User: The target is a putative head tail adaptor: MNVNPGELNKRIEIKTFDKKTGESILVRKCWAKITNTSGKEIIKNNVDIESVESRFLVRYSVIPVTKNMEIHFRDMIFDIQYTNEYGYSKQYVEILATFKDWNSK

The starting nanobody, numbered sequentially, is: QVQLVESGGGLVQPGGSLRLSCAASGFTINDNIMYWVRQAPGKGPEWLSHMEPKSNKTKYTDSVKGRFTISRDNAKNTLYLQMNSLKPDDTAVYYCVALSDKYFDLLYWGQGTQVTVSS

Computed backbone of the complex, before any changes:
Amino acid sequence: MNVNPGELNKRIEIKTFDKKTGESILVRKCWAKITNTSGKEIIKNNVDIESVESRFLVRYSVIPVTKNMEIHFRDMIFDIQYTNEYGYSKQYVEILATFKDWNSK
Amino acid sequence: QVQLVESGGGLVQPGGSLRLSCAASGFTINDNIMYWVRQAPGKGPEWLSHMEPKSNKTKYTDSVKGRFTISRDNAKNTLYLQMNSLKPDDTAVYYCVALSDKYFDLLYWGQGTQVTVSS
């Protein structure tokens, strides 16, 4: 699959939760391509009964992204379900994540 | 021009301590996510710790938790890694790494400092 670097144009933050402090800790800021894979819109106050799923494509980094982390995009928080190194060439990582909640800040 | 210069590496016996320093220029360390990464012989790079901008929030990989402490001195624009209870498995080149504030996914790396833990 060919990746157009110009398509990585959405700013996201990746955070991990620290159980000892109860705080989210910023791990990484990156550019992403975001694809909604569920076919559903993420609308504030949406009563949809199915999870909304998005695919995030980011550049590879020595700073790991793991499934115990979450993605913050605008006022949305996504739980990471898995990561896949795209093409095994250490160029891109594909992250599958599900919408979790709105971040009021 | 962004530069990161590590120092403080060397030869130390098991159980010993070292403090690494990373002097930064061309940017403010307090405004950037700062990381320590090491690379042991024959292995890929390993993230060890990072520190959030503008806060004292830190995170450590399990293998160094309780032994290593990341800190910064904003007046000197310098990042530190205090390494205690060193083990032979800690032998590696240690790198100071910054996430670019301007380009939002670009990492700046120092040249690295060698740490060797041996009897």
């Amino acid at each position: 699959m060919n990746v157009n670097p110009g398509e990585l144009n959405k700013r996201i933050e990746i955070k991990t939760f620290d159980k000892k402090t109860g705080e989210s800790i910023l791990v990484r800021k990156c550019w992403a391509k975001i694809t909604n894979t569920s076919g559903k819109e993420i609308i504030k106050n949406n009563v949809d009964i199915e999870s909304v799923e998005s695919r995030f494509l980011v550049r590879y980094s020595v700073i790991p992204v793991t499934k115990n982390m979450e993605i913050h995009f605008r006022d949305m928080i996504f739980d990471i379900q898995y990561t896949n190194e795209y093409g095994y060439s250490k160029q891109y990582v594909e992250i599958l994540a599900t919408f979790k909640d709105w971040n009021s800040k | 021009q962004v530069q990161l210069v590590e120092s403080g590496g060397g030869l130390v016996q098991p159980g010993g301590s070292l403090r690494l320093s990373c002097a930064a220029s061309g940017f403010t360390i307090n405004d950037n996510i700062m990381y320590w990464v090491r690379q042991a012989p024959g292995k890929g790079p390993e993230w060890l710790s990072h520190m959030e901008p503008k806060s004292n929030k830190t995170k450590y990989t399990d293998s160094v938790k309780g032994r290593f402490t990341i800190s910064r001195d904003n007046a000197k624009n310098t990042l530190y890694l205090q390494m205690n209870s060193l083990k032979p498995d800690d032998t590696a080149v240690y790198y100071c790494v910054a996430l670019s504030d301007k380009y939002f996914d670009l990492l700046y790396w120092g040249q690295g400092t060698q740490v060797t833990v041996s009897s």

Expert: All structures and mutation effects here come from computation, with no experimental measurement.

User: What does K57F/F104S/D105S do to the nanobody?

Expert: It scores below the starting design, which stays the baseline. Originally, K57 in CDR2 forms a salt bridge with target E23. In CDR3, F104 rests against target R11, K29, C30 and W31, while D105 pairs with target R28. The mutant has no reliable pose. Losing charged partners and an aromatic ring could matter, but their effects cannot be separated.

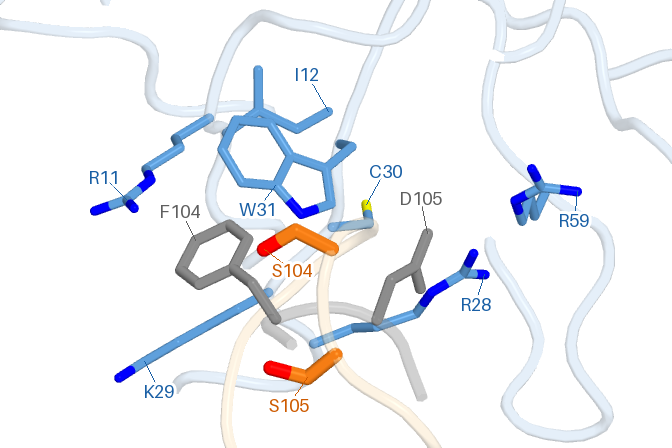
F104S and D105S are overlaid on the earlier pose near target R11, R28 and W31, with old side chains gray, new ones orange and target residues blue. The close-ups each come from a single predicted structure, whose polar contacts are dashed; a bond that most other predictions lack is treated as absent in the text.

User: What about E52R in CDR2?

Expert: It is computed to be unfavorable. E52 lies against target I25 and L26 and hydrogen bonds to the L26 backbone. Arginine is longer and oppositely charged, so it may fit poorly beside this strand, though the mutant's placement is too uncertain to tell.

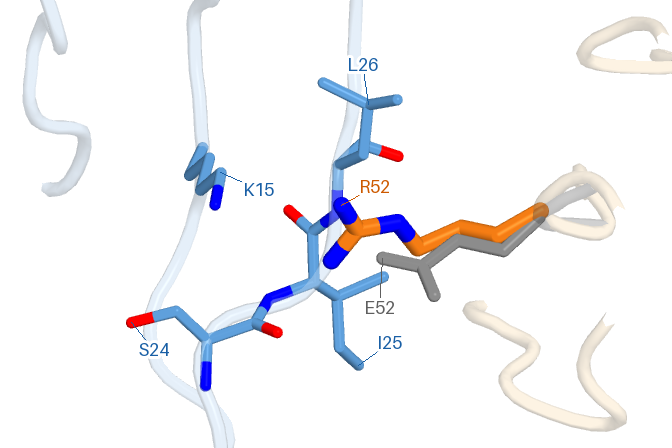
E52R is overlaid on the earlier pose beside target I25 and L26.

User: And L99A in CDR3?

Expert: This mutation is predicted to be damaging. L99 contacts target K29, which alanine's lone methyl group probably cannot reach. That remains an inference, since no dependable pose emerges.

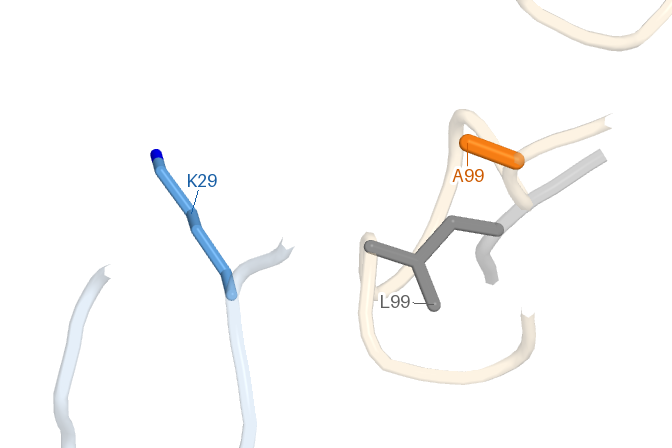
L99A is shown with target K29.

User: How does K59Y in CDR2 fare?

Expert: It scores far above the start and becomes the baseline. Lysine touches target T16, whereas tyrosine covers both T16 and I25. Framework W47 also gains contact with target V27 and M69, and binder D105 gains a hydrogen bond to the backbone of target W31. The ring plausibly suits this partly nonpolar patch and helps the wider interface settle.

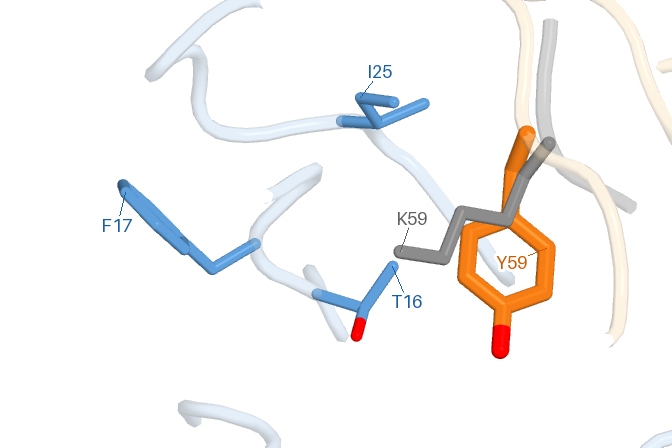
K59Y appears beside target T16, F17 and I25.

User: What happens with I33V/E52T/Y59W, spanning CDR1 and CDR2?

Expert: It is predicted to destabilize the complex greatly. In the baseline, I33 meets target L26 and R28, E52 bonds to the backbone of target L26, and Y59 covers target T16 and I25. Shortening two side chains while enlarging the third may spoil that fit, but there is no trustworthy pose to show how.

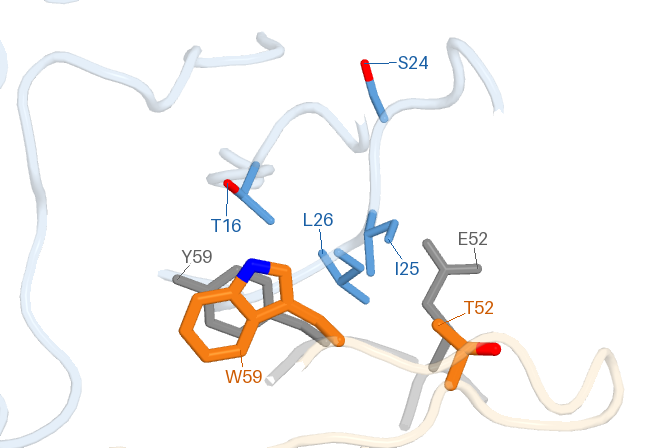
E52T and Y59W are drawn with target T16, I25 and L26.

User: What is the effect of P53S in CDR2?

Expert: The mutant scores below the baseline. P53 only grazes target L26, serine makes no consistent contact, and neighboring E52 loses its packing against target I25. Proline's rigid ring may therefore matter mainly for shaping the loop.

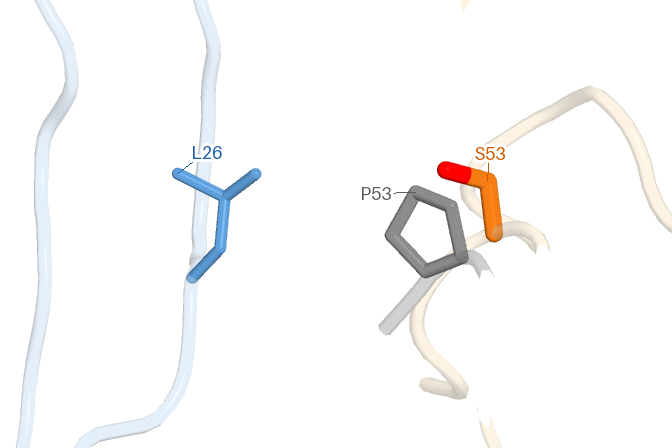
P53S is shown next to target L26.

User: How about D101E/F104Q/L107D, all in CDR3?

Expert: The combination is computed to be favorable and joins K59Y in the baseline. D101 has no consistent partner, but the longer E101 lies against target R11 and W31, forms a salt bridge with R11 and hydrogen bonds through its own backbone to W31. Where L107 merely brushes a target loop, D107 hydrogen bonds to that loop's S61 and the backbone of its V62. Q104 gives up the phenylalanine's packing and only skims the target.

Elsewhere, binder D105 gains a salt bridge with target R11, and binder Y35 and V97 gain packing against target V27 and V62, respectively. Some contacts with target T16, I25 and K29 disappear. The new polar interactions plausibly outweigh the losses, although no single mutation can take the credit.

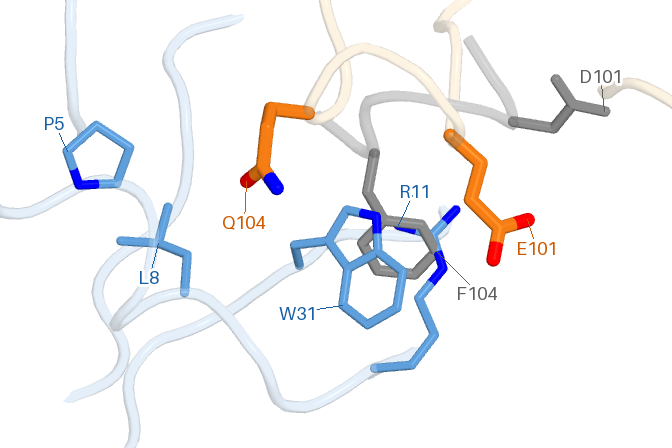
F104Q and D101E appear near target P5, L8, R11 and W31, with the old binder overlaid on the new pose.

User: What does K57R/L99N/L106V do?

Expert: It is predicted to be damaging. R57 keeps the lysine's salt bridge to target E23 and hydrogen bond to the target S24 backbone, but no longer packs against E23. In CDR3, N99 hardly reaches target R28, the leucine's current partner, and V106 loses a faint contact with target R59. Binder E101 also loses its hydrogen bond to target W31, so several small losses may add up.

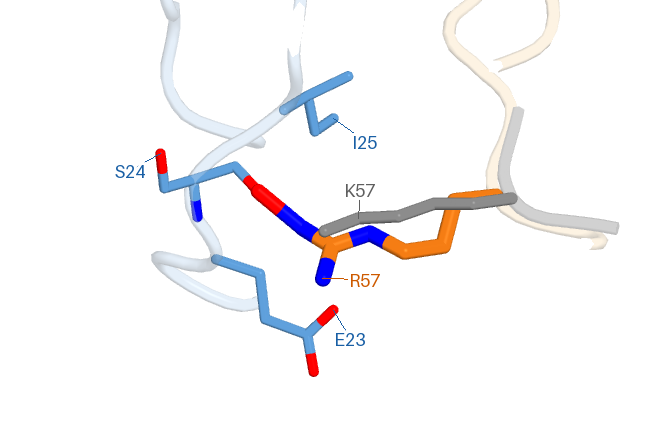
K57R is drawn with target E23, S24 and I25.

User: And Y59M/L99S/D105W?

Expert: This mutant scores far below the baseline. M59 touches target T16 instead of I25, and S99 lets go of target R28. W105 finds target P5 and R59, but forfeits the aspartate's salt bridge to target R11 and hydrogen bond to the target W31 backbone. Binder Y35 and W47 lose packing too. The new bulk apparently cannot make up for these combined losses.

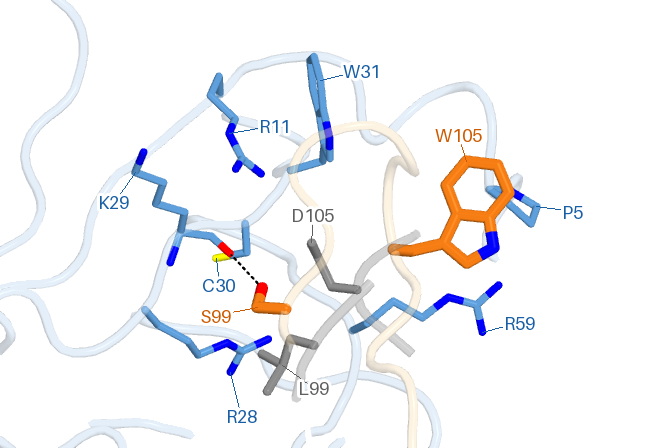
D105W and L99S are shown among target P5, R11, R28, W31 and R59.

User: What about I33L in CDR1?

Expert: It is computed to be unfavorable. Leucine touches target L26 and R28 just as isoleucine does, so the local contacts do not explain the result. Farther away, binder Y35, V97 and E101 lose packing against target V27, V62 and W31, respectively, suggesting that the altered branching shifts the binder.

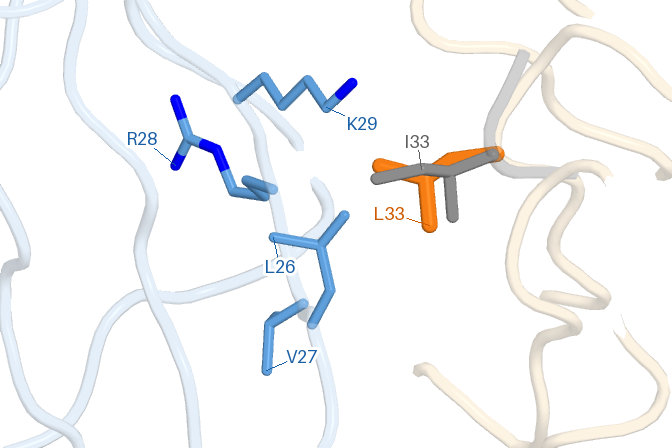
I33L appears beside target L26 and R28.

User: How does Y35V/D105V/L106M come out?

Expert: It is predicted to be severely damaging. Y35 in CDR1 hydrogen bonds to the backbone of target V27 and nestles against target V27 and I63. D105 engages target R11, C30 and W31, while L106 only brushes target R59. Valine cannot reproduce the polar interactions of either Y35 or D105, a plausible cause, though the mutant cannot be placed reliably.

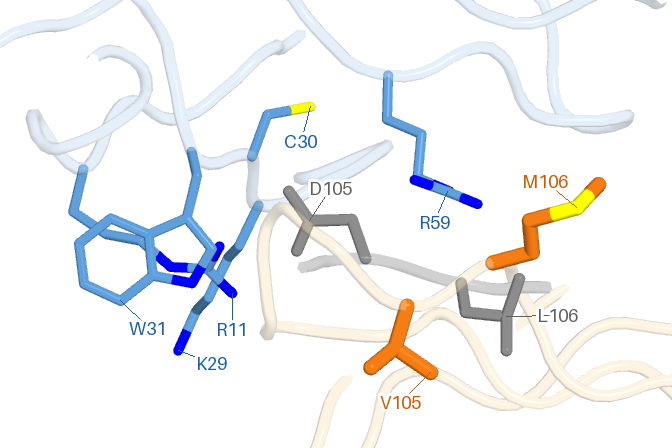
D105V and L106M are overlaid on the earlier pose near target R11, W31 and R59.

User: What happens with I33M/E101N/D105S?

Expert: The computed effect is strongly unfavorable. M33 retains target L26 but loses R28. N101 hydrogen bonds to target R11 and W31 without the glutamate's packing or charge, and S105 trades the aspartate's interactions for a glancing contact with target R59. Both salt bridges to target R11 vanish, which probably contributes, although the methionine may share the blame.

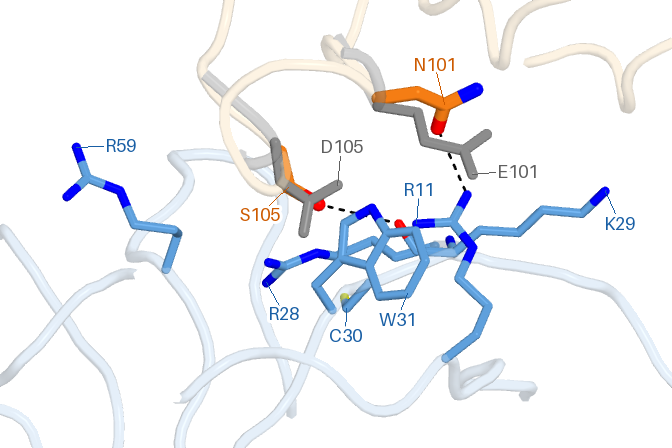
D105S and E101N are drawn with target R11, C30, W31 and R59.

User: And I33W?

Expert: It scores below the baseline. Tryptophan keeps contact with target L26 but not R28. Framework W47 leaves target V27, I63 and M69 for I25, and binder D62 comes against target K19 and near the like-charged target D18. The large ring seems to push the binder into a less suitable position.

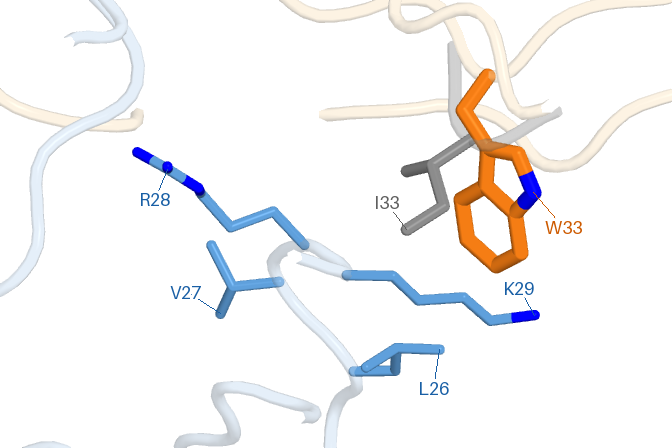
I33W is shown along target L26 through K29.

User: What does Y59Q do?

Expert: It is predicted to destabilize the complex substantially. Glutamine still touches target I25, yet binder Y35 loses packing against target V27, and binder W47 loses target V27 and M69. Those W47 contacts are the ones that arrive with K59Y, supporting the idea that tyrosine helps organize the surrounding interface.

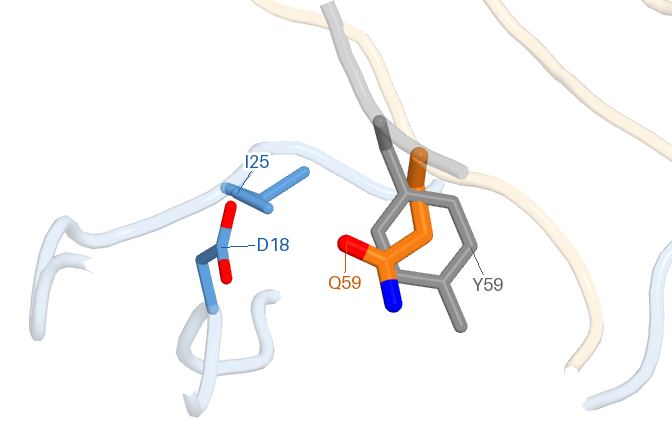
Y59Q appears with target D18 and I25.

User: How about I33R?

Expert: This mutation is computed to be unfavorable. Packing against target L26 and R28 disappears, and arginine puts a positive charge near target K29, where repulsion is likely. Framework P45 also loses target V62, while W47 slips from target V27 and I63 toward I25, much as it does with I33W.

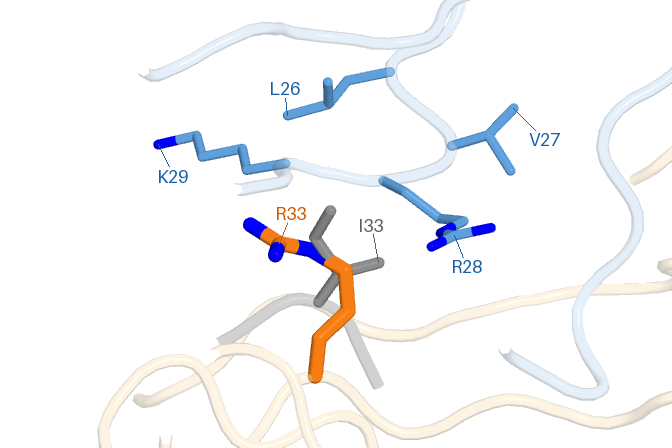
I33R is drawn beside target L26, R28 and K29.

User: What is the effect of L106Q in CDR3?

Expert: It is predicted to be tolerated, scoring about level with the baseline, and is not carried forward. Both side chains only graze target R59, which may explain the indifference to polarity here. Binder Y35 loses packing against target V27 without evident cost.

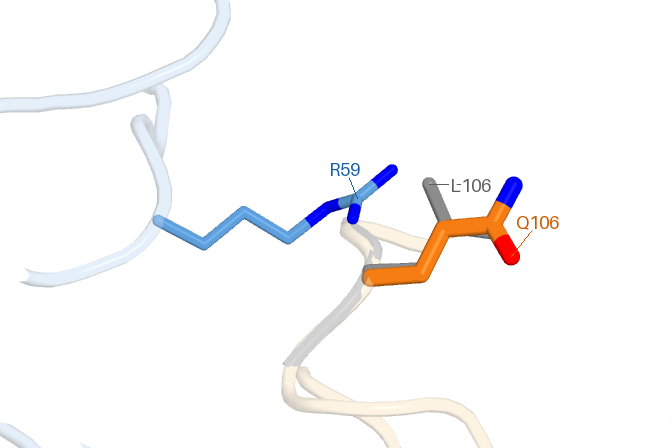
L106Q is shown near target R59.

User: And L99I?

Expert: It is predicted to be advantageous and enters the baseline. Both isomers rest against target R28, so the contacts do not explain the gain. Isoleucine branches closer to the backbone and might fit more snugly or steady the base of CDR3.

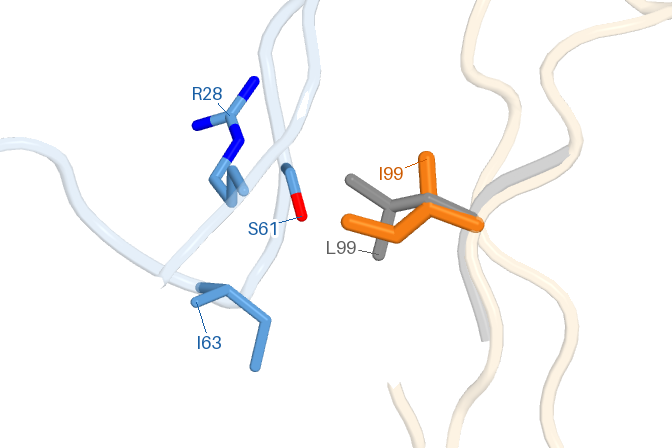
L99I appears with target R28, S61 and I63.

User: What about K57E?

Expert: The mutant scores below the baseline. K57 lies against target E23 and hydrogen bonds to the backbone of target S24, whereas glutamate holds no lasting contact. Its negative charge is probably repelled by target E23.

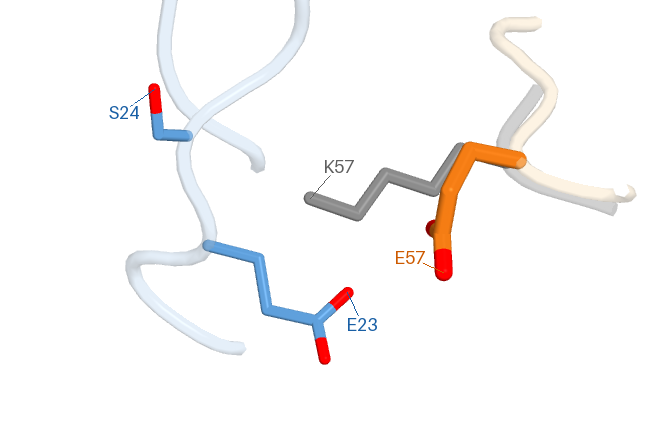
K57E is drawn beside target E23 and S24.

User: Which design comes out best overall?

Expert: The K59Y/L99I/D101E/F104Q/L107D mutant, which scores far above the start and has a confidently predicted interface: QVQLVESGGGLVQPGGSLRLSCAASGFTINDNIMYWVRQAPGKGPEWLSHMEPKSNKTYYTDSVKGRFTISRDNAKNTLYLQMNSLKPDDTAVYYCVAISEKYQDLDYWGQGTQVTVSS

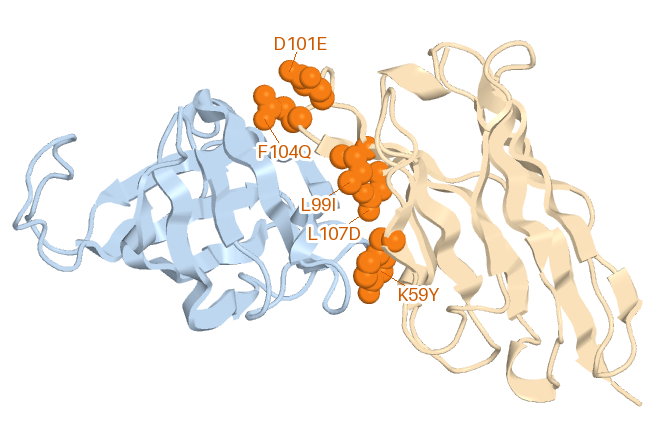
The whole final complex shows the target in pale blue and the binder in pale orange, with side chains that differ from the start as orange spheres.

User: What does this target want from a binder?

Expert: The predictions favor a closely fitted nonpolar center with polar anchors around it. Along the target strand from E23 to R28, they favor isoleucine at binder positions 33 and 99, tyrosine at 59 and lysine at 57, with binder Y35, H50 and E52 hydrogen bonding to the strand's backbone. Framework W47 covers target V27, I63, P64 and M69, while binder V37, P45, V97 and W109 surround target V62, though these five binder positions are not tested by mutation.

In CDR3, the favored design has acidic side chains: E101 and D105 pair with target R11 and lie against target W31, and D107 hydrogen bonds to the target loop at S61 and V62. The evidence for these comes from combined mutations. Binder position 106 accepts either leucine or glutamine.

The predictions disfavor reversing the binder's charge at 52 or 57, neutralizing the CDR3 acids, trimming 99 to alanine, replacing P53 with serine or Y59 with glutamine, and putting bulk, positive charge or even leucine at 33.